User: The target is a PemK/MazF family toxin from a type II toxin-antitoxin system of Weissella, with this sequence: MNSDYVPEKGDIVLVDFSPSRGEEIAKRRPAVVLSTPGYYLTSGLVIVVPITHATNNRLRDTFIPFETDADVDGLINPFQVRSMSVKGRHIAYAGGQVDENTLNQVFQFLDFALDR

The starting design is a 93-residue minibinder: DVEKMRAYNQALDAFDEYKDTGTEAALQRVIRRAGEMLAIYERDVAENPTPRDAFRRGALEDVRVALQAVQDGDKSAVPALSKAVIMANIAVN

Structure prediction before any mutation:
């Protein structure tokens, strides 16, 4: 069952972000999927933005609120876009998606950042 | 470039101070530093035309609108001003 998950846009997933910070406890944190099923099926990768509760980030006022049926809260940090291995980061579906308006806001931020 | 980044960093430092203290003095520094950044960035855009000037000016207009709201006493607009400043730095620098 878990090995059959194919990420799709808007999915909330749990991602193992270690060892990105040296000494850390391996704990999965939530993120939003931006990439398509085809991207995963071709590469084994998924493009995500993390969901965070960070209160001390000076960029916090750009972070994106969202609505979901999943048992996940926080703010999307659109600066931390990452392409990550589903298997290597033990990525698992968290049981819900973000709303369409939120997903559009994330894409608009990326368009802005990439001068599209 | 150096001037623009200094103005941006000074504005962010002022936002950090206001978030830490909540004082009226810190709020006035936010207003001053955001205003200084806006003036510098508007001059830079005017002096250095690009095909994306409508985009850049739109980002600066967001700063102007939020700054005016804060100047008018709407403290709840400070997060909107902070966001606008960050987005303007991305657009212009």
């Amino acid at each position: 069952m878990n090995s059959d998950y194919v990420p799709e846009k808007g999915d909330i997933v749990l991602v193992d972000f270690s060892p990105s910070r040296g000494e850390e406890i391996a704990k999965r944190r939530p993120a939003v999927v931006l990439s398509t099923p085809g991207y995963y099926l071709t590469s084994g990768l998924v493009i995500v933005v993390p969901i965070t509760h960070a209160t001390n980030n000076r960029l916090r006022d750009t972070f994106i609120p969202f609505e979901t049926d999943a048992d996940v809260d926080g703010l999307i940090n659109p600066f931390q876009v990452r392409s990550m291995s589903v298997k290597g980061r033990h990525i698992a579906y968290a049981g819900g998606q973000v709303d369409e308006n939120t997903l559009n806001q994330v894409f608009q931020f990326l368009d802005f950042a990439l001068d599209r | 470039d150096v001037e623009k980044m200094r103005a941006y960093n000074q504005a962010l430092d002022a936002f950090d101070e206001y978030k830490d203290t909540g004082t009226e003095a810190a709020l006035q520094r936010v207003i001053r530093r955001a205003g200084e950044m806006l003036a510098i960035y508007e001059r830079d855009v005017a002096e250095n035309p690009t095909p994306r000037d409508a985009f850049r000016r739109g980002a600066l207009e967001d700063v102007r609108v939020a700054l005016q709201a804060v100047q008018d006493g709407d403290k709840s607009a400070v997060p909107a001003l902070s966001k606008a400043v960050i987005m303007a730095n991305i657009a212009v620098n």

Where do they meet?

Model: The target site comprises Arg60, Asp61, Thr62, Phe109 and Phe112 in helices, and Arg58, Leu59, Phe79 and Asp115 in loops. The binder faces it with helices 1, 3 and 4 and a loop. All the structures and the effects of mutations here are inferred by computation, not measured.

User: Is the R52K mutant predicted to bind worse than the starting design?

Model: No, it comes out equivalent. Arg52, in the binder's loop, lies against the target's Asp115 and forms a salt bridge with it. Lysine is also long and positive, and does both. The starting design remains the parent, the best so far, on which each mutation is made.

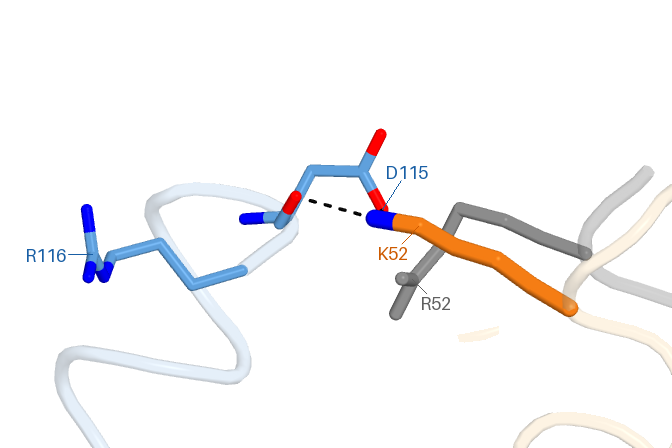
R52K beside the target's Asp115 and Arg116, with the old side chain gray, the new one orange and target residues blue. Each close-up shows one of several predicted models, with close polar atoms joined by dashes; the text follows the consensus of the predictions, so the two can differ.

User: Would swapping the parent for the K83M mutant improve our hit?

Model: No, the prediction is a large setback. Lys83, on binder helix 4, rests against the target's Asp61 and Thr62. Methionine has a similar reach but no charge, and the mutant cannot be placed on the target with confidence. A positive group near Asp61 may matter, even though no salt bridge is modelled.

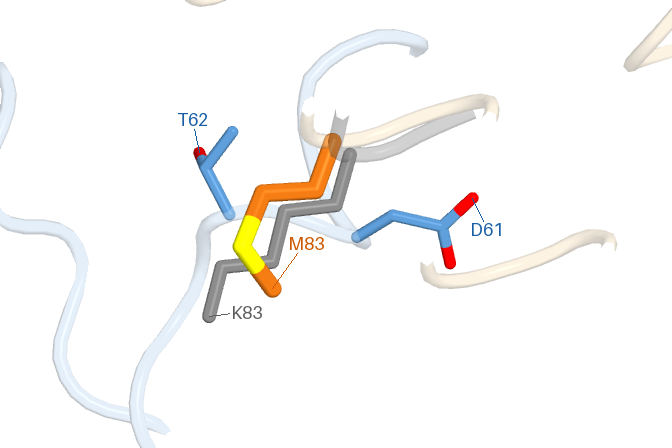
K83M with the target's Asp61 and Thr62.

User: Would you expect D16N to help the binder engage?

Model: No, it should hinder engagement severely. Asp16, on binder helix 1, makes a salt bridge with the target's Arg58. Asparagine keeps the shape but drops the charge, and no reliable binding arrangement emerges. That suggests the charge is what counts.

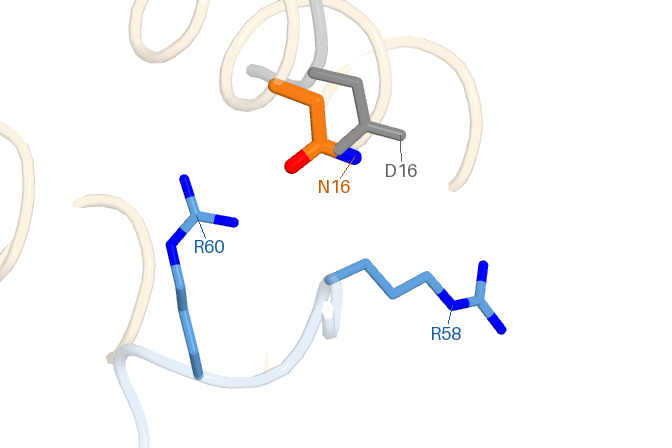
D16N with the target's Arg58 and Arg60.

User: What's the likely effect of F55K?

Model: Likely a gain in binding. Phe55, on binder helix 3, only leans on the target's Phe112. Lysine keeps that contact, hydrogen bonds to the Phe112 backbone and forms a salt bridge with the target's Asp115. A greasy stem with a charged tip seems well suited to a spot where an aromatic ring neighbors an acid. This mutant becomes the parent.

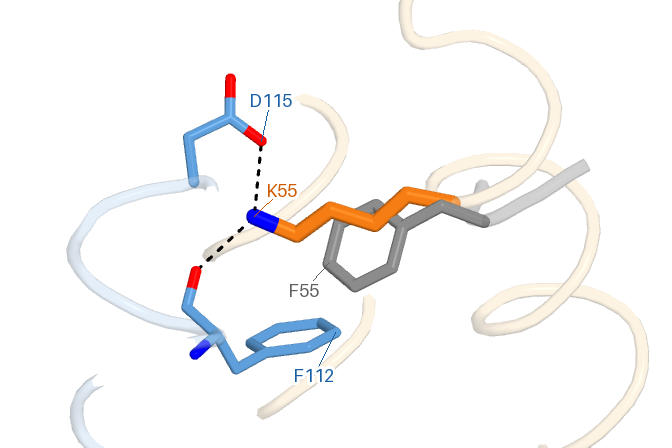
F55K with the target's Phe112 and Asp115.

User: If the parent acquires D13T, which way would binding move?

Model: Downward, most likely. Asp13, on binder helix 1, is another salt-bridge partner of the target's Arg58. Threonine still hydrogen bonds to that arginine, but a neutral hydroxyl is probably a weaker match than a carboxylate. The parent keeps Asp13.

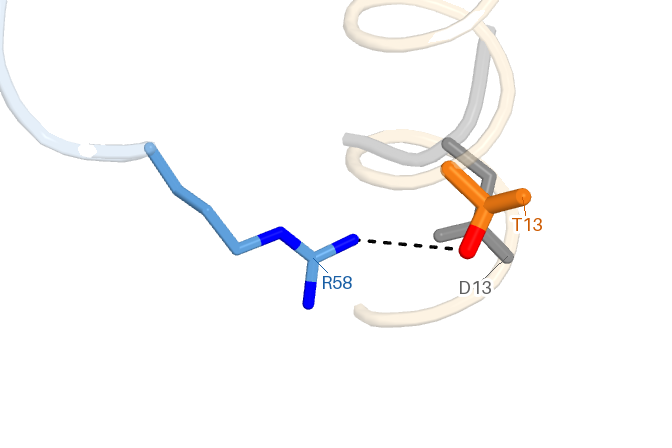
D13T with the target's Arg58.

User: Is the K83L mutant predicted to bind worse than the parent?

Model: Yes, far worse. Leucine still touches the target's Thr62 but loses lysine's contact with Asp61. Like methionine, it puts an uncharged, greasy group by a polar patch, which may be the shared problem.

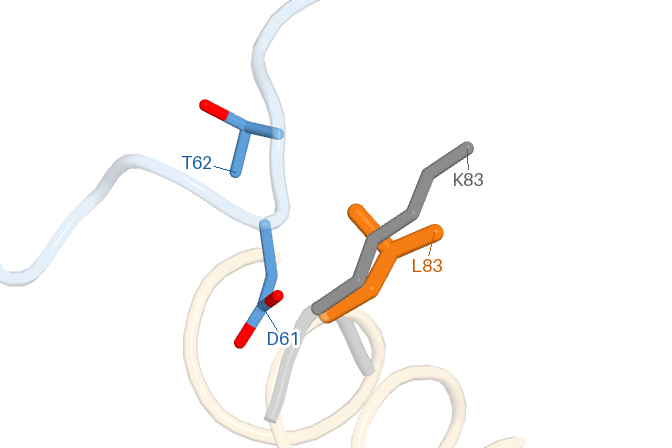
K83L with the target's Asp61 and Thr62.

User: Would trading the parent for the K55D mutant be an improvement?

Model: No, a predicted setback. The binder gives up Lys55's packing and hydrogen bond with the target's Phe112, along with the salt bridge to Asp115. The short aspartate instead sets a negative charge close to Asp115, so attraction presumably turns to repulsion.

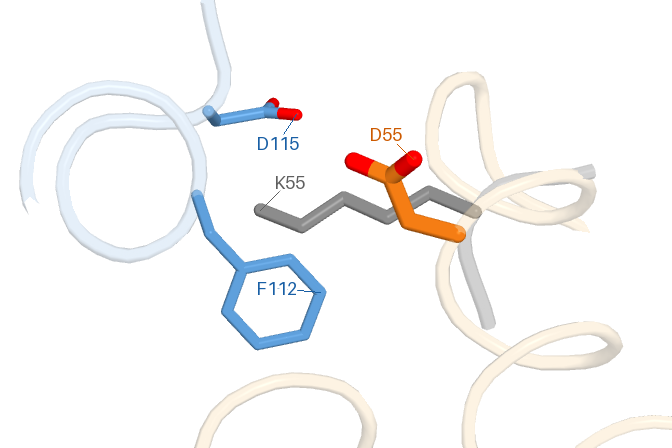
K55D with the target's Phe112 and Asp115.

User: Would you expect K19Y to help engagement?

Model: Yes, it should help. Lys19, on binder helix 1, forms a salt bridge with the target's Asp61. Tyrosine replaces that with a hydrogen bond to Asp61 and also lies against the target's Arg60. Aromatic rings pack well on arginine, and serving both neighbors apparently outweighs the lost charge pair. The parent now carries K19Y/F55K.

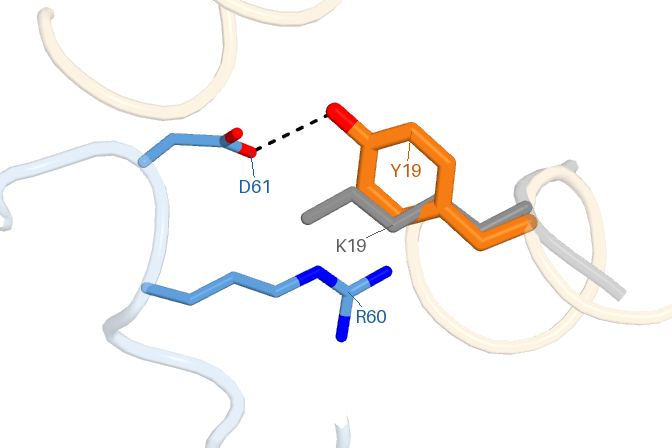
K19Y with the target's Arg60 and Asp61.

User: What is M87S likely to do?

Model: It likely causes a large loss in binding. Met87, on binder helix 4, nestles against the target's Phe109 and Phe112. With serine, the prediction settles on no convincing complex. A small polar side chain probably cannot cover those rings as the long, nonpolar methionine does.

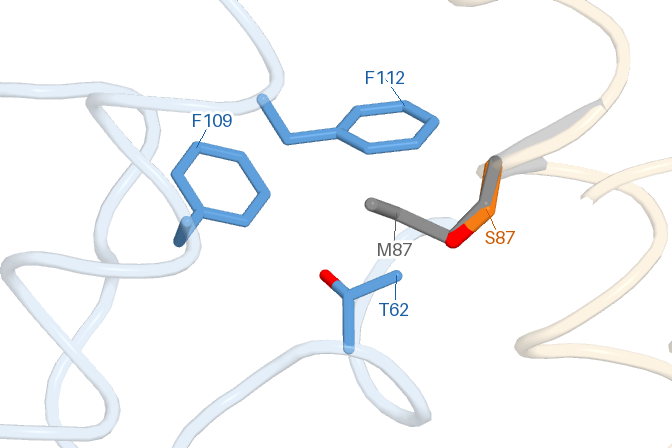
M87S laid onto the parent's pose, with the target's Thr62, Phe109 and Phe112.

User: Suppose the parent picks up S82M. Which direction does binding go?

Model: Sharply downward, most likely. Ser82, on binder helix 4, touches the target's Asp61 and hydrogen bonds to it. Methionine contacts both Asp61 and Arg58, and the binder's Leu12 gains a backbone hydrogen bond to Arg58, but the hydrogen bond to Asp61 is gone. The added contacts do not compensate, perhaps because a bulky nonpolar group fits poorly among these charges.

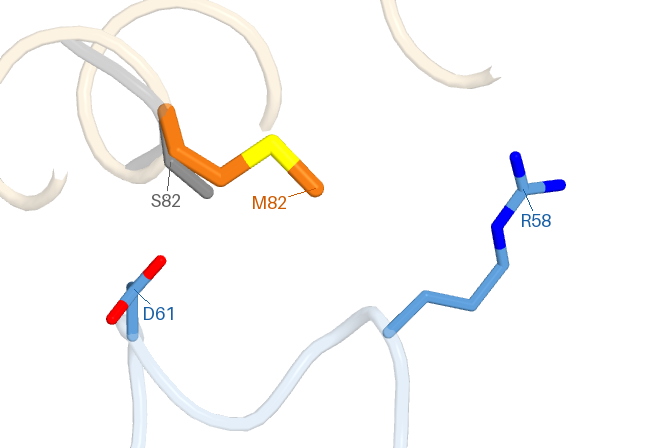
S82M with the target's Arg58 and Asp61.

User: Does the K83P mutant bind worse than the parent in the predictions?

Model: Yes, much worse. Proline still touches the target's Asp61 and Thr62, and the binder's Tyr19 gains packing against Asp61, so the contacts alone do not explain the drop. Lysine's charge is again missing, and proline may additionally strain helix 4, since it lacks the backbone NH that helices use for hydrogen bonding.

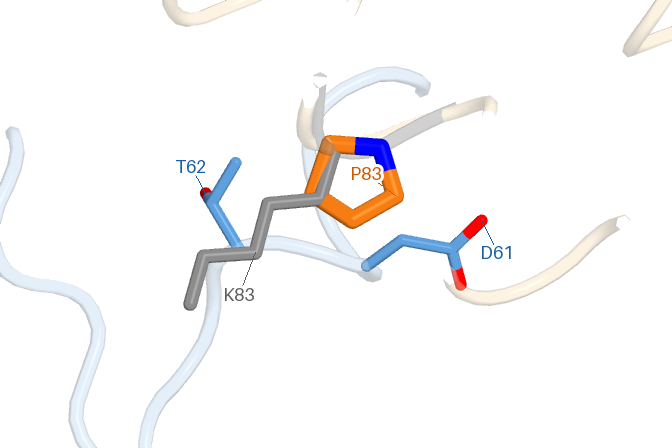
K83P with the target's Asp61 and Thr62.

User: Would replacing the parent with the Y19F mutant improve our hit?

Model: No, it is a computed setback. Phenylalanine keeps the ring against the target's Arg60 but cannot hydrogen bond to Asp61. The two side chains differ only by a hydroxyl, so this is good evidence that the hydrogen bond is part of tyrosine's advantage.

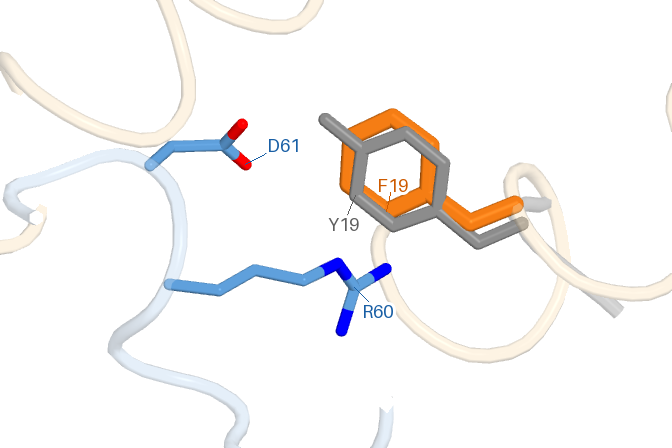
Y19F with the target's Arg60 and Asp61.

User: Should R43K help the binder engage?

Model: No, predicted engagement seems unaffected. Position 43 is on binder helix 2, where neither arginine nor lysine makes a lasting contact with the target. The swap also preserves the charge, so there is little reason for a change. Arg43 stays.

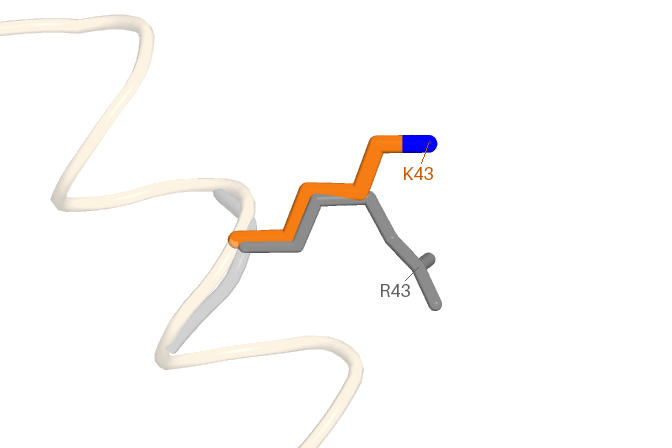
R43K, with no target residue near enough to be drawn.

User: What's the likely effect of K55F?

Model: Likely a loss in binding. Restoring the original phenylalanine keeps the contact with the target's Phe112 but removes the hydrogen bond to its backbone and the salt bridge with Asp115. Lysine's advantage therefore holds with Tyr19 present, and seems to come from its charged tip.

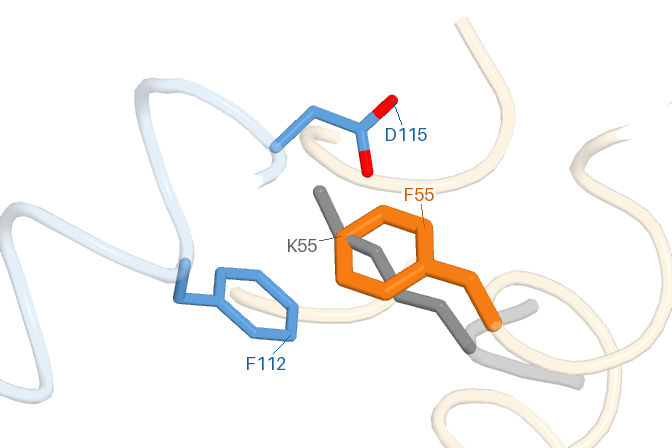
K55F with the target's Phe112 and Asp115.

User: If the parent takes on K83F, where would binding go?

Model: Downward, most likely, though less steeply than with methionine, leucine or proline. The ring touches the target's Thr62 but not Asp61, just as leucine does, so the contacts do not show why it is better tolerated. All four replacements are uncharged, which fits a preference for a positive side chain near Asp61. Lys83 stays.

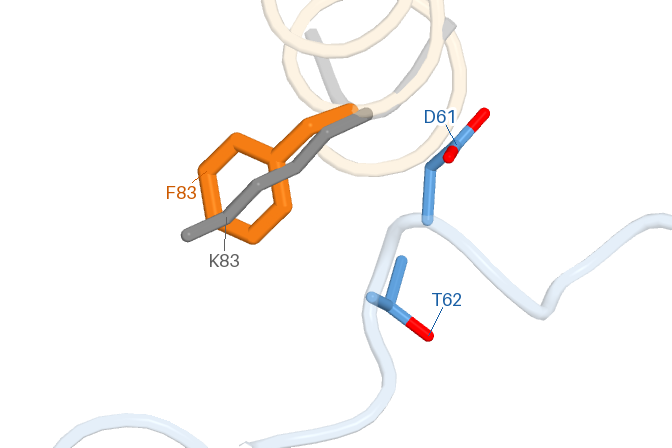
K83F with the target's Asp61 and Thr62.

User: Is the Y19E mutant expected to bind worse than the parent?

Model: Yes, it is worse. Glutamate lies against the target's Arg60 and even forms a salt bridge with it, but loses the hydrogen bond to Asp61. At this binder position, lysine engages only Asp61, while phenylalanine and glutamate engage only Arg60. Tyrosine reaches both, which plausibly explains its lead.

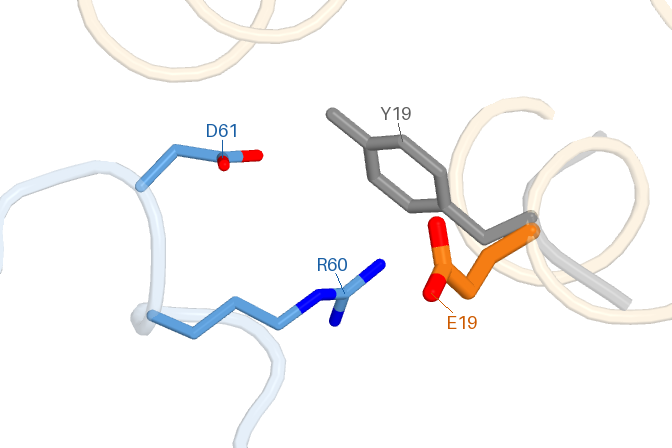
Y19E with the target's Arg60 and Asp61.

User: Would swapping the parent for the R52E mutant be an improvement?

Model: No, the prediction is a lateral change. Glutamate still touches the target's Asp115, but a pair of like charges replaces the salt bridge. Elsewhere, the binder's Ile90 picks up contact with the target's Phe109, which might offset a loss. Since lysine also changes little, this loop position may simply be forgiving, unlike position 55 near the same aspartate. The parent keeps Arg52.

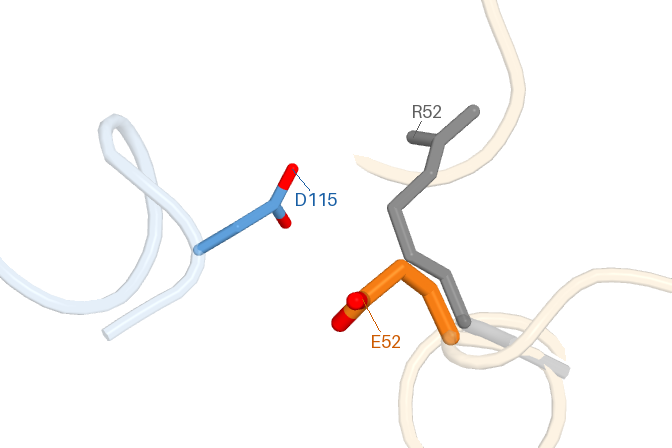
R52E with the target's Asp115.

User: Would you expect D16S to help engagement?

Model: No, it should hinder it greatly. Serine cannot reproduce Asp16's salt bridge with the target's Arg58, and the mutant has no dependable modelled position on the target. Asparagine fares the same way, so a polar but neutral side chain appears insufficient here.

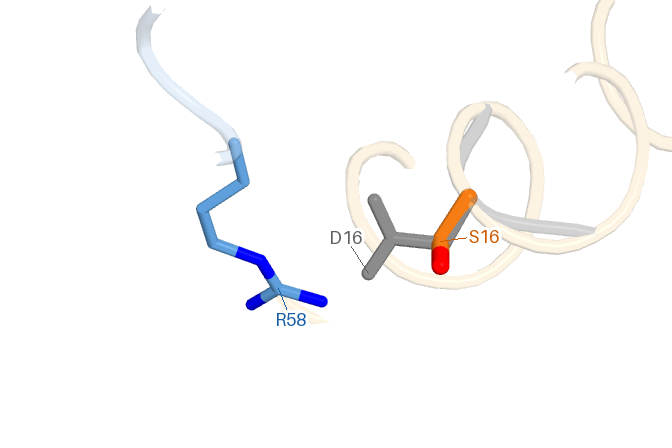
D16S laid onto the parent's pose, with the target's Arg58.

User: Which design is best overall?

Model: The K19Y/F55K mutant, which is predicted to bind far better than the starting design and has a confidently modelled interface. Its sequence is: DVEKMRAYNQALDAFDEYYDTGTEAALQRVIRRAGEMLAIYERDVAENPTPRDAKRRGALEDVRVALQAVQDGDKSAVPALSKAVIMANIAVN

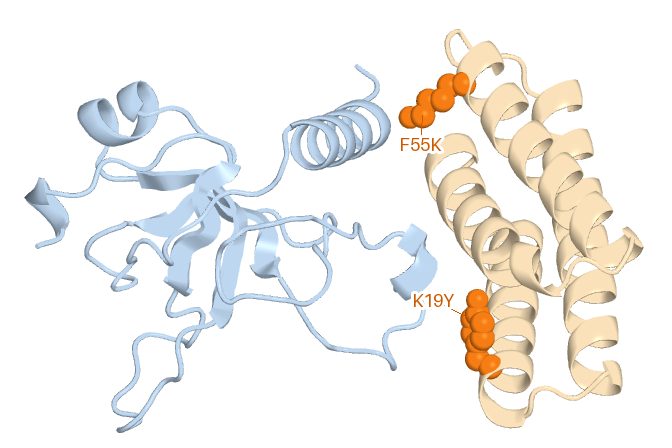
The whole final complex, with the target pale blue, the binder pale orange and the side chains that differ from the start as orange spheres.

User: What does this target want from a binder?

Model: Around the target's Arg58, the predictions favor acids at binder positions 13 and 16, with neutral replacements especially costly at 16. Around Arg60 and Asp61, they favor tyrosine at 19, whose ring serves the first and whose hydroxyl serves the second. They also favor a small hydrogen-bonding serine at 82 and lysine at 83.

The target's nonpolar surface appears to want nonpolar cover. The binder's Met87 lies on Phe109 and Phe112, and shrinking it to serine brings a large predicted loss. Binder residues Ile86, Ile90 and Ala91 extend that cover across Leu59, Phe79 and Phe112, though they are not varied here. Where the target's Phe112 meets Asp115, the predictions favor lysine at 55, which combines packing, a hydrogen bond and a salt bridge. Position 52 tolerates either charge, and 43 accepts a conservative swap.

The predictions argue against neutralizing the acids facing Arg58, putting greasy residues at 82 or 83 or proline at 83, and placing an acid at 19 or 55. Overall, they favor side chains that match the chemistry of several neighboring target groups over those that merely add contact.